# Mutating a nanobody against a DUF3301 domain-containing protein

The target is a DUF3301 domain-containing protein from unclassified Betaproteobacteria: MTEFAVILILLGFAWFWQDSLRVREIAIALAKDFCAKENVQFLDGAVAAVSIRLKRDRRGRMVIARNYQFEFTDTGDNRLKGTIMMLGHTMETMHLPRYGSS

The starting nanobody, numbered sequentially along its chain: EVQLQASGGGLVQAGGSLRLSCAASGSNIGIYASAWYRQSPGKERELVAKSHDGTTDYADSVKGRFTISNDAAKNTVDLQMNSLKPEDTAVYYCNAIIVPYEPEGRTLQNVWGQGTQVTVSS

Structure prediction before any mutation:
């Protein structure tokens, strides 16, 4: 009984880990693409997860909401922090703070 | 707050055409990406067409018959539906990722319009 419970926990963790990697890759691609369109440089090629929550989507389904931070520079001399909220595999919002002028 | 207003639905005979339009409210709005979905009763919502950065993609069931396009002058996302079939009957929903211009920064928002009924009679 205990051995089967451990196997099920590991399978659930493996699924969650793989889903998290997929969502992270989507977030990176979106952040990189938008930074390119805004003529700012996406730094490190990575995003950092800052929170994970369960939330209901517009259809009322329970989905995993993940907030990420990423860094970018507009001048090459600074590091600014942007954020991206993923609801399941879909971006709900992304924010880049003011850049380009003082 | 930016909202999407969908229009252009209705009743049409098989083989006919309809043009759905989805207008973003507000001034100084960019559209980063857009899509149209549809949902028939008792079924899951399905992607019909999407557009991002000049690249379009369509569900197999509508390829060659439907065209997604943007009208930058009107800030609209349009879906031209030709050669309509009874199986195209559904509630159609528009979706867009918008980018309002703000001096405090740039915020991308994923927004949805209300559904519009499309009914294709035989």
């Amino acid at each position: 009984m205990t051995e089967f419970a451990v196997i099920l926990i590991l399978l659930g963790f493996a699924w969650f880990w793989q889903d998290s990697l997929r969502v992270r890759e989507i977030a990176i691609a979106l952040a990189k693409d938008f930074c390119a369109k805004e003529n700012v440089q996406f730094l490190d090629g990575a995003v950092a997860a800052v929170s994970i929550r369960l939330k209901r989507d517009r259809r009322g389904r329970m989905v995993i909401a993940r907030n990420y931070q990423f860094e970018f520079t507009d001048t090459g001399d600074n590091r600014l922090k942007g954020t991206i909220m993923m609801l399941g595999h879909t971006m709900e919002t992304m924010h880049l703070p003011r850049y380009g002028s003082s | 707050e930016v909202q999407l207003q969908a229009s252009g639905g209705g009743l049409v005979q098989a083989g006919g055409s309809l043009r759905l339009s989805c207008a973003a409210s507000g001034s100084n709005i960019g559209i980063y990406a857009s899509a149209w979905y549809r949902q028939s009763p008792g079924k899951e919502r399905e992607l019909v067409a999407k557009s991002h950065d000049g690249t379009t993609d369509y569900a197999d069931s509508v390829k060659g018959r439907f065209t997604i396009s943007n009208d930058a002058a009107k800030n609209t996302v349009d879906l031209q539906m030709n050669s309509l079939k009874p199986e195209d009957t559904a509630v159609y929903y528009c979706n867009a990722i918008i980018v309002p211009y703000e001096p405090e920064g740039r915020t991308l928002q994923n927004v949805w319009g209300q559904g519009t009924q499309v009914t294709v009679s035989s």

All structures and binding outcomes here are computed, and none has been checked by experiment.

## Design 1: Tyr32Asn, Asp53Tyr

In the starting nanobody, our template, CDR1 Tyr32 hydrogen-bonds to target Asp33 and rests against Phe34 and Lys37. CDR2 Asp53 also touches Lys37, near the like-charged Asp33. If we introduce Tyr32Asn and Asp53Tyr, the prediction is much looser binding.

Both new residues touch only Lys37, and binder Val99 loses target Phe34. Asparagine probably cannot replace the ring's reach and surface, though Tyr53 may share the blame.

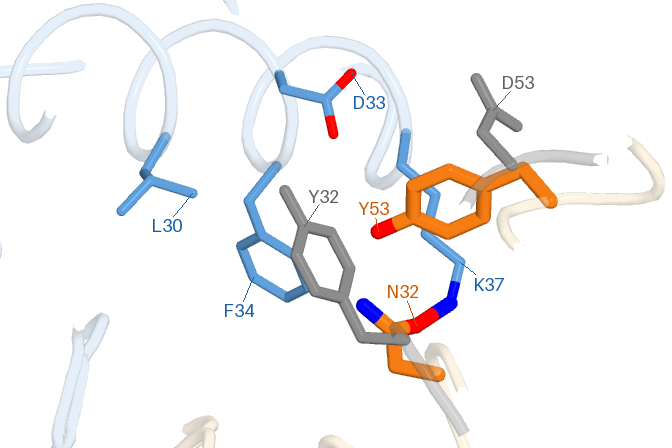
Tyr32Asn and Asp53Tyr near target Asp33, Phe34 and Lys37, with old side chains gray, new ones orange and target residues blue. In every panel, a dashed line is a polar contact in that particular model; the text follows the consensus of the predictions, so the two can differ.

## Design 2: Tyr32Asp, Glu104Trp, Gly105Gln

Tyr32 changes again, along with CDR3 Glu104, whose backbone pairs with target Arg98, and Gly105, which grazes target Leu96 through Arg98. Introduced together, these mutations impair predicted binding.

Asp32 forms a salt bridge with target Lys37, Trp104 keeps the backbone bond, and Gln105 hydrogen-bonds to target His95. These gains apparently fall short of what goes: the Asp33 bond and the contacts that binder positions 32 and 99 made with Phe34.

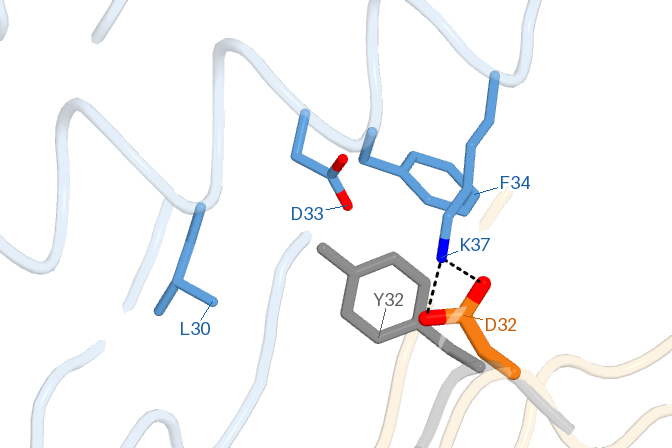
Tyr32Asp beside target Asp33, Phe34 and Lys37.

## Design 3: His52Tyr, Asp57Glu

In CDR2, His52 hydrogen-bonds to target Asp33 and Lys37, while Asp57 has no lasting contact. What these mutations do to predicted binding is leave it about as is, so the template stays.

Tyr52 still bonds to Asp33 and leans on Lys37, and Glu57 remains free. Binder Val99 loses Phe34, but binder Asp53 no longer sits near Asp33. Either polar ring seems to serve at 52.

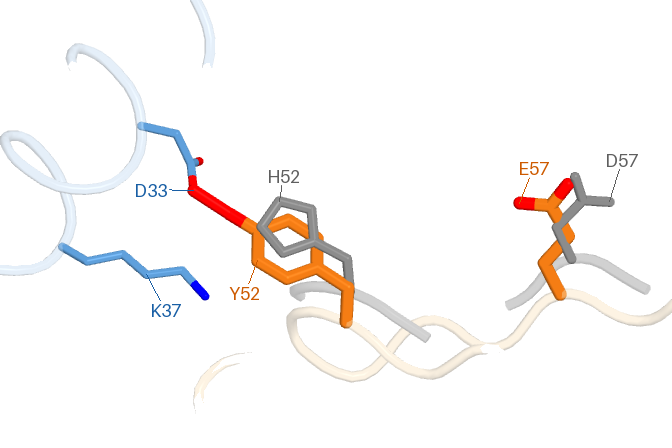
His52Tyr and Asp57Glu, with target Asp33 and Lys37.

## Design 4: Arg106His, Thr107His, Asn110Ile

CDR3 Arg106 forms a salt bridge with target Glu38, touches Phe34 and Tyr99, and pairs its backbone with Leu96. Thr107 hydrogen-bonds to target His95, and Asn110 to the backbones of Met91 and Glu92. Bearing these substitutions, the binder is predicted to bind far less strongly.

No reliable bound structure emerges. Histidine is shorter than arginine and mostly neutral, and isoleucine's side chain cannot hydrogen-bond, so several anchors may fail together.

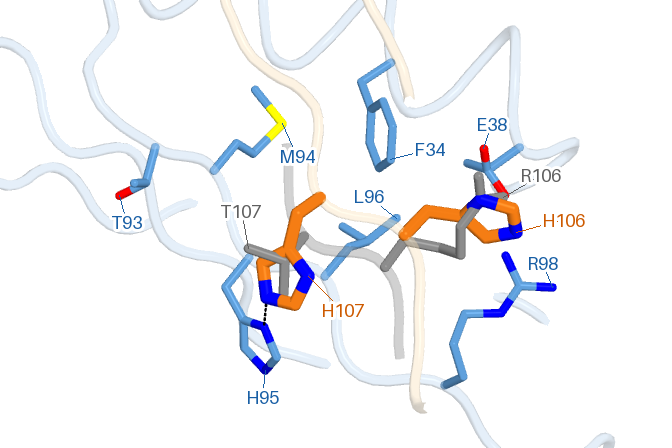
Arg106His and Thr107His near target Phe34, Glu38, His95 and Leu96.

## Design 5: Gly30Arg, Glu104Asp

CDR1 Gly30 has no steady contact, and Glu104 holds target Arg98 through its backbone. These mutations render the binder neither clearly more nor less potent in predicted binding, and neither is carried forward.

Arg30 gains a salt bridge with target Glu38, perhaps worth little if exposed to water. Asp104 keeps the backbone bond, which does not require a particular side chain.

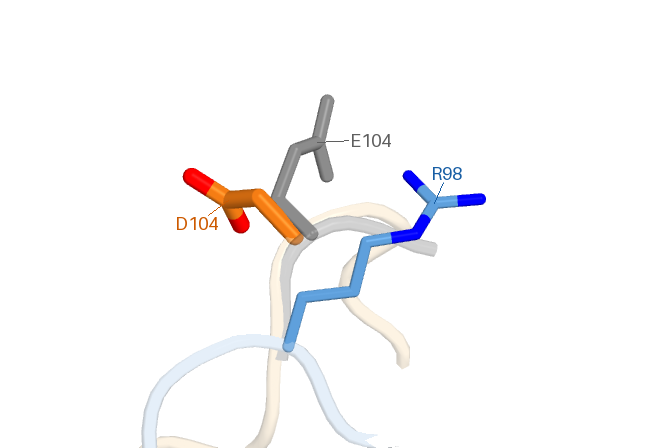
Glu104Asp beside target Arg98.

## Design 6: Tyr32Phe, Gly105Leu

Tyr32, the partner of target Asp33, loses its hydroxyl, and Gly105, which skims target Leu96 through Arg98, gains a side chain. If we introduce both changes, we see far looser predicted binding.

The complex cannot be modelled with confidence. Phenylalanine cannot make the hydroxyl's hydrogen bond, and leucine may restrict the loop, but the two effects cannot be separated.

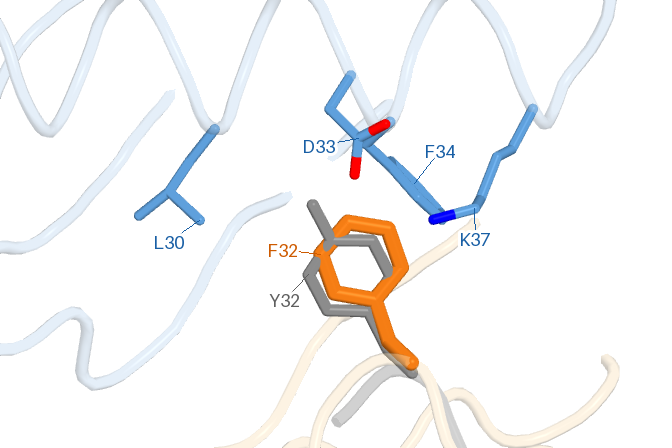
Tyr32Phe beside target Asp33, Phe34 and Lys37.

## Design 7: Tyr32Val, Glu104Asp

Valine replaces the ring lying against target Phe34 and Lys37, and the side chain at 104, whose backbone holds target Arg98, is shortened. In this binder, the pair impairs predicted binding.

Val32 makes no lasting contact, binder Val99 loses Phe34, and Asp104 keeps its bond. Since Glu104Asp appeared tolerable in design 5, the missing tyrosine is the likelier cause.

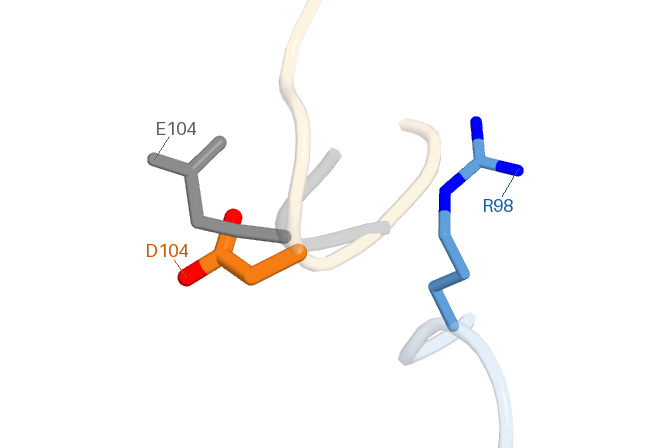
Glu104Asp next to target Arg98.

## Design 8: Gly105Leu, Leu108Glu

Gly105 only brushes the target. CDR3 Leu108 nestles among target Phe34, Met91 and Met94, and pairs its backbone with Met94. What these mutations do to predicted binding is weaken it greatly.

No dependable pose is found. Burying a carboxylate among hydrophobic residues should be costly, although Gly105Leu was also present when design 6 lost its pose.

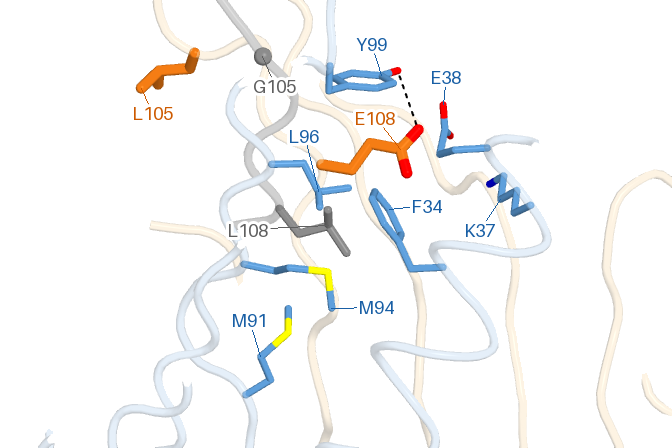
Leu108Glu and Gly105Leu near target Phe34, Met91, Met94 and Leu96.

## Design 9: Ile97Val, Arg106Asn

CDR3 Ile97 touches target Met91, and Arg106 pairs with the charge of target Glu38. Bearing these smaller residues, the binder is expected to bind less strongly.

Val97 still reaches Met91. Asn106 keeps Phe34 and the Leu96 backbone bond and adds a backbone bond to target His95, but it loses Tyr99 and offers Glu38 only a hydrogen bond. The lost salt bridge is a plausible cause.

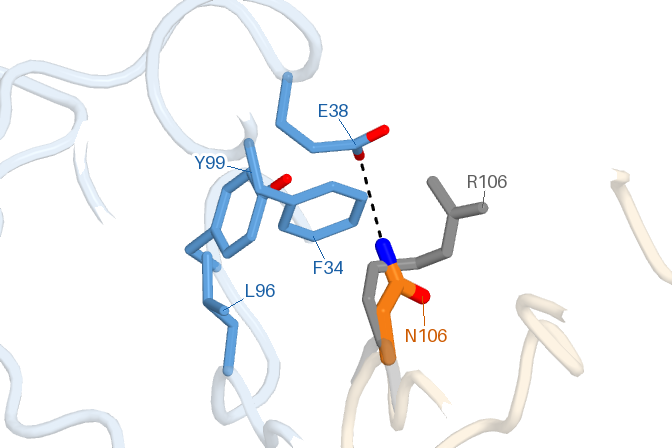
Arg106Asn with target Phe34, Glu38, Leu96 and Tyr99.

## Design 10: Ile29Phe, Gly30Arg, Pro100Thr

Ile29 and Gly30 in CDR1 and Pro100 in CDR3 all lack steady target contacts. Mutating them renders the binder more potent in predicted binding, and this becomes the template.

Arg30 forms a salt bridge with target Glu38, while Phe29 and Thr100 stay off the target. Binder Glu44 gains a salt bridge with target Arg61, and Arg106 a hydrogen bond to target Tyr99. Arg30 brought no clear gain in design 5, so changes in loop shape may contribute.

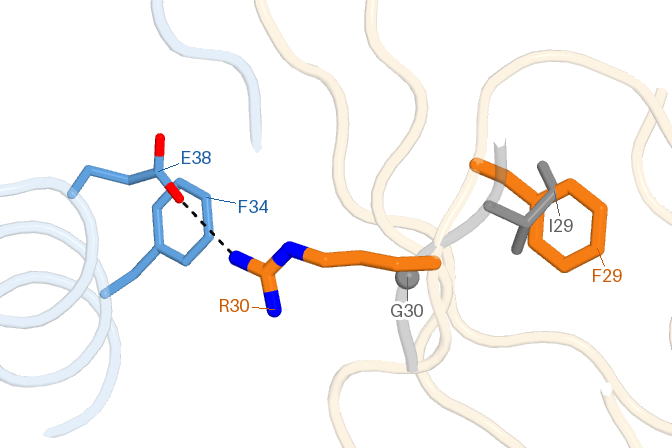
Gly30Arg and Ile29Phe near target Phe34 and Glu38.

## Design 11: Tyr32Leu, Arg106Gln, Leu108Thr

These binder residues hold target Asp33, Glu38 and the Phe34/Met91/Met94 patch, respectively. If we introduce all three mutations, predicted binding becomes much looser.

The model settles on no trustworthy arrangement. A hydroxyl, a positive charge and hydrophobic bulk disappear at once, and any of them could matter.

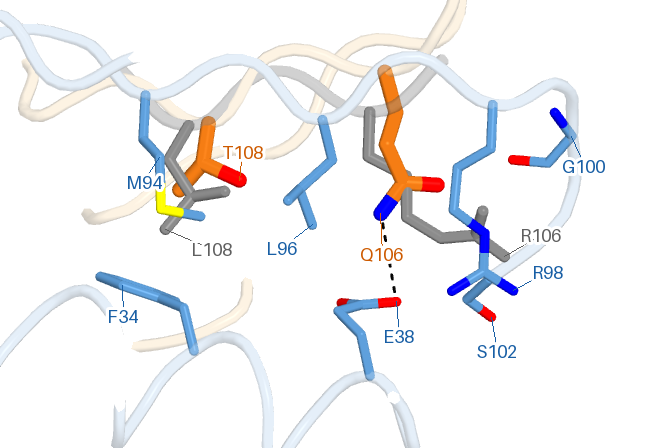
Arg106Gln and Leu108Thr near target Phe34, Glu38, Met94 and Leu96.

## Design 12: Thr107Pro, Leu108Glu, Val111Pro

Thr107 bonds to target His95, Leu108 fills the hydrophobic patch, and Val111 has no steady partner. Introduced into the template, these mutations severely impair predicted binding.

The nanobody shifts position. Glu108 pairs with target Arg53, binder Tyr37 and Asn95 meet target Arg58, and Tyr32 loses Asp33 and Lys37. Neither proline holds the target. Prolines suit strand pairing poorly, and with the new charge they probably dislodge CDR3.

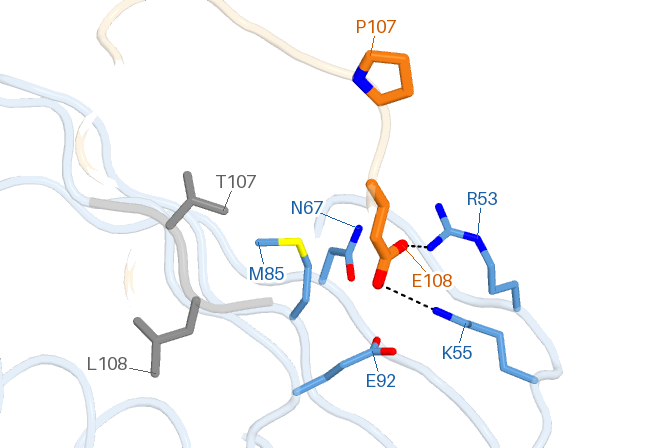
Leu108Glu and Thr107Pro near target Arg53, Lys55 and Glu92, with the old binder laid onto the new pose.

## Design 13: Arg30Asn, Leu108Val

Arg30 pairs with target Glu38, and Leu108 spans target Phe34, Met91 and Met94. What these substitutions do to modelled binding is weaken it.

Asn30 has no steady contact, the shorter Val108 misses Met91, and binder His52 loses its bond to target Lys37. Both the lost charge pair and the thinner packing may count.

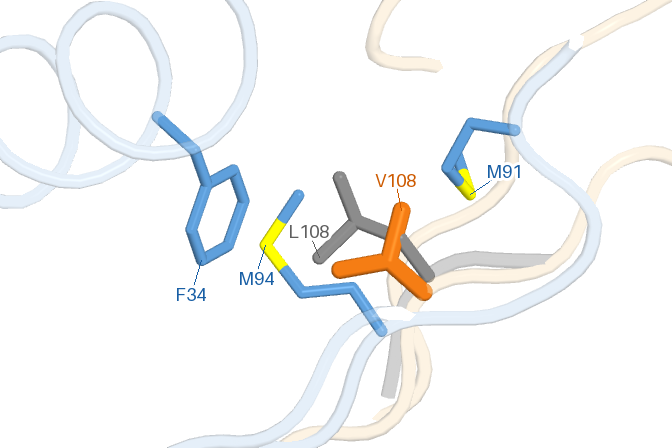
Leu108Val with target Phe34, Met91 and Met94.

## Design 14: Gly105Leu, Leu108Ile

Gly105 grazes target His95 through Arg98, and Leu108, in the hydrophobic patch, is swapped for its isomer. Bearing both substitutions, the binder is predicted to bind less strongly.

Ile108 keeps leucine's partners, and Leu105 rests on His95. However, binder Arg106 loses its Glu38 salt bridge and its bonds to His95 and Tyr99. Added bulk on one side or altered branching on the other may displace it.

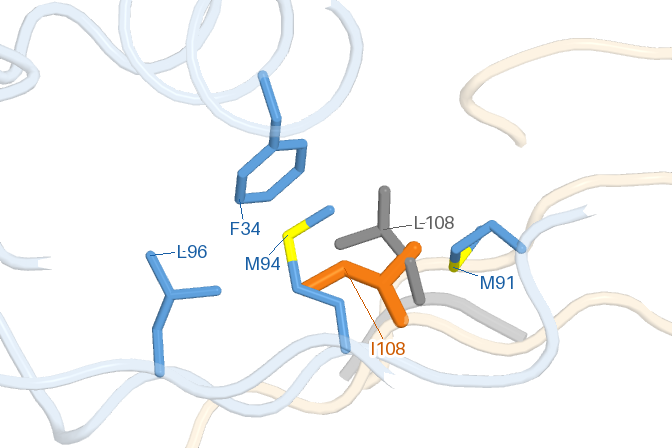
Leu108Ile with target Phe34, Met91, Met94 and Leu96.

## Design 15: Gly105Tyr, Leu108Phe

Aromatic rings replace Gly105, beside the end of the target strand, and Leu108, against Phe34 and the methionines. They render the binder far less potent in predicted binding.

Tyr105 lies on target His95 and Pro97, while Phe108 trades Met91 for Leu96. Binder Tyr32 loses Asp33 and Lys37, and Glu44 loses target Arg61. The rings seem to be accommodated at the expense of contacts elsewhere.

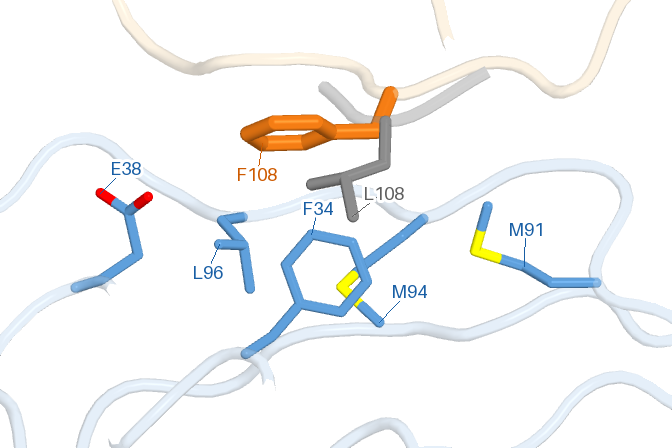
Leu108Phe among target Phe34, Met91, Met94 and Leu96.

## Design 16: Arg30Glu, Asn110Arg

Arg30 pairs with target Glu38, and Asn110 bonds to the backbones of target Met91 and Glu92. If we introduce these mutations, we see looser predicted binding.

Arg110 keeps those bonds and adds a salt bridge with Glu92. Glu30 has no steady partner, and binder His52 loses its Lys37 bond. Reversing the charge near Glu38 probably outweighs the new bridge.

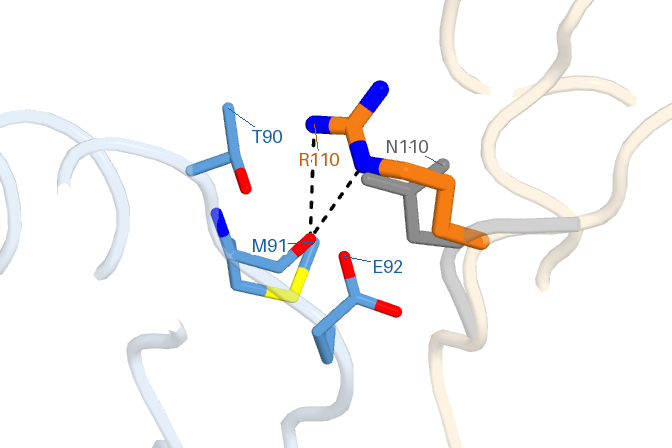
Asn110Arg beside target Thr90, Met91 and Glu92.

## Design 17: Ile97Leu, Gln109Glu

In CDR3, Ile97 touches target Met91, and Gln109 only skirts target Glu92 and Thr93. Introduced together, these mutations improve predicted binding, and both enter the template.

Leu97 and Glu109 have the same partners as before, and binder His52 actually loses its bond to target Lys37. Leucine may fit Met91 better, but the contacts do not explain the gain.

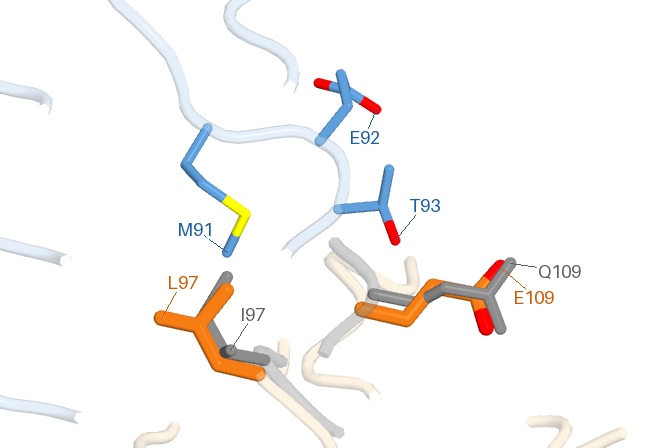
Ile97Leu and Gln109Glu near target Met91, Glu92 and Thr93.

## Design 18: Leu108Val, Glu109Ile, Asn110His

Leu108 occupies the hydrophobic patch, Glu109 brushes target Glu92 and Thr93, and Asn110 bonds along Met91 and Glu92. What these mutations do to predicted binding is weaken it sharply.

Val108 and Ile109 keep their predecessors' contacts, and His110 retains the backbone bonds but leans on target Thr90 instead of Glu92. Poorer packing is possible, though these small differences hardly account for so large a drop.

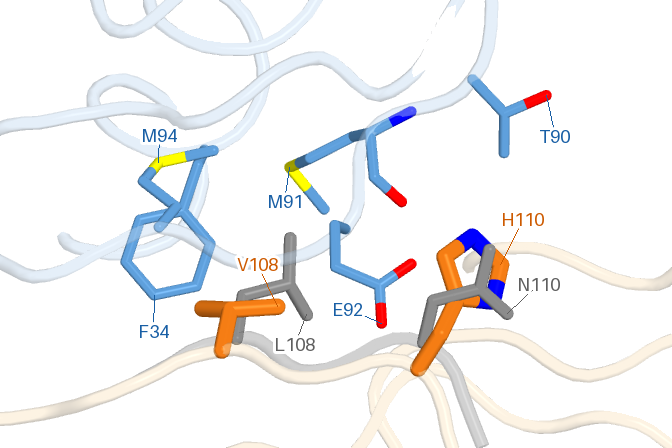
Leu108Val and Asn110His near target Phe34, Thr90, Met91, Glu92 and Met94.

## Design 19: Glu102Tyr, Leu108Tyr

CDR3 Glu102 has no steady contact, while Leu108 sits against target Phe34, Met91 and Met94. Bearing these tyrosines, the binder is predicted to bind much less strongly.

Tyr102 stays off the target. Tyr108 trades Met91 for Leu96, and binder Tyr32 and His52 both lose their bonds to target Asp33. The resemblance to design 15 suggests that a ring at 108 is too large and pries the binder from the helix.

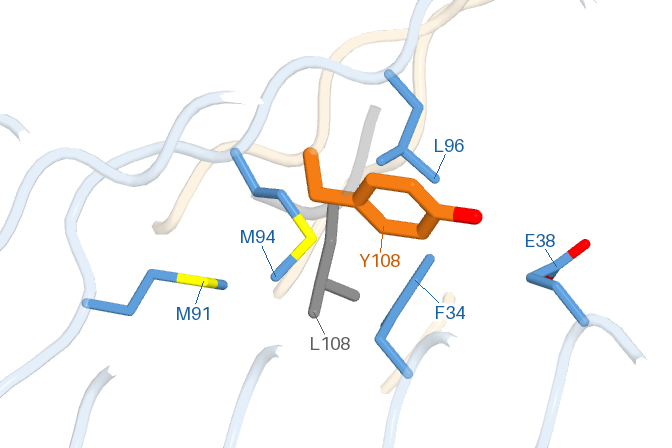
Leu108Tyr among target Phe34, Met91, Met94 and Leu96.

## What the predictions favor

The best overall is design 17, which carries Ile29Phe, Gly30Arg, Ile97Leu, Pro100Thr and Gln109Glu and has a confidently modelled interface: EVQLQASGGGLVQAGGSLRLSCAASGSNFRIYASAWYRQSPGKERELVAKSHDGTTDYADSVKGRFTISNDAAKNTVDLQMNSLKPEDTAVYYCNALIVTYEPEGRTLENVWGQGTQVTVSS

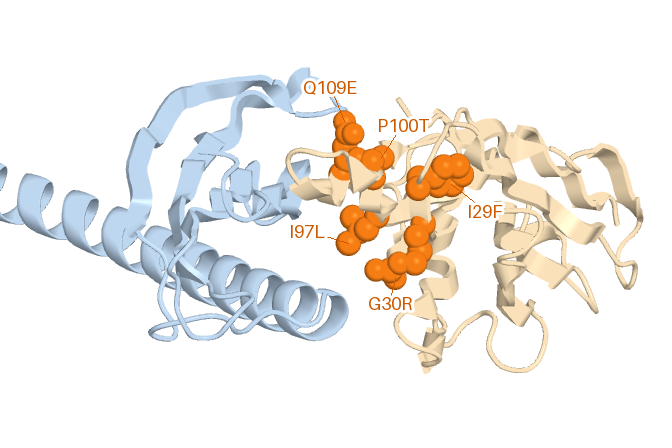
The final complex, with the target pale blue, the binder pale orange and side chains that differ from the start as orange spheres.

Every design changes several residues, so preferences at single positions are inferences.

Along the target strand, the predictions favor a CDR3 whose positions 110, 108, 106 and 104 pair backbones with target Glu92, Met94, Leu96 and Arg98. Thr107 adds a bond to target His95, and Asn110 one to Met91. The hydrophobic patch of Phe34, Met91 and Met94 suits leucine at binder position 108, supported by Leu97 and Val99.

On the target helix, they favor Tyr32, which combines packing with a hydrogen bond to Asp33, and a polar ring such as histidine or tyrosine at 52. In the final model, binder Asp53 pairs with target Lys37, and Arg106 and Arg30 both pair with Glu38.

They disfavor replacing Tyr32 or Arg106, removing the positive charge at 30, adding bulk at Gly105, and putting prolines in the paired stretch of CDR3. At 108, every smaller, differently branched, aromatic or charged replacement appears in a design with weaker predicted binding, and new contacts rarely compensate when these anchors are disturbed.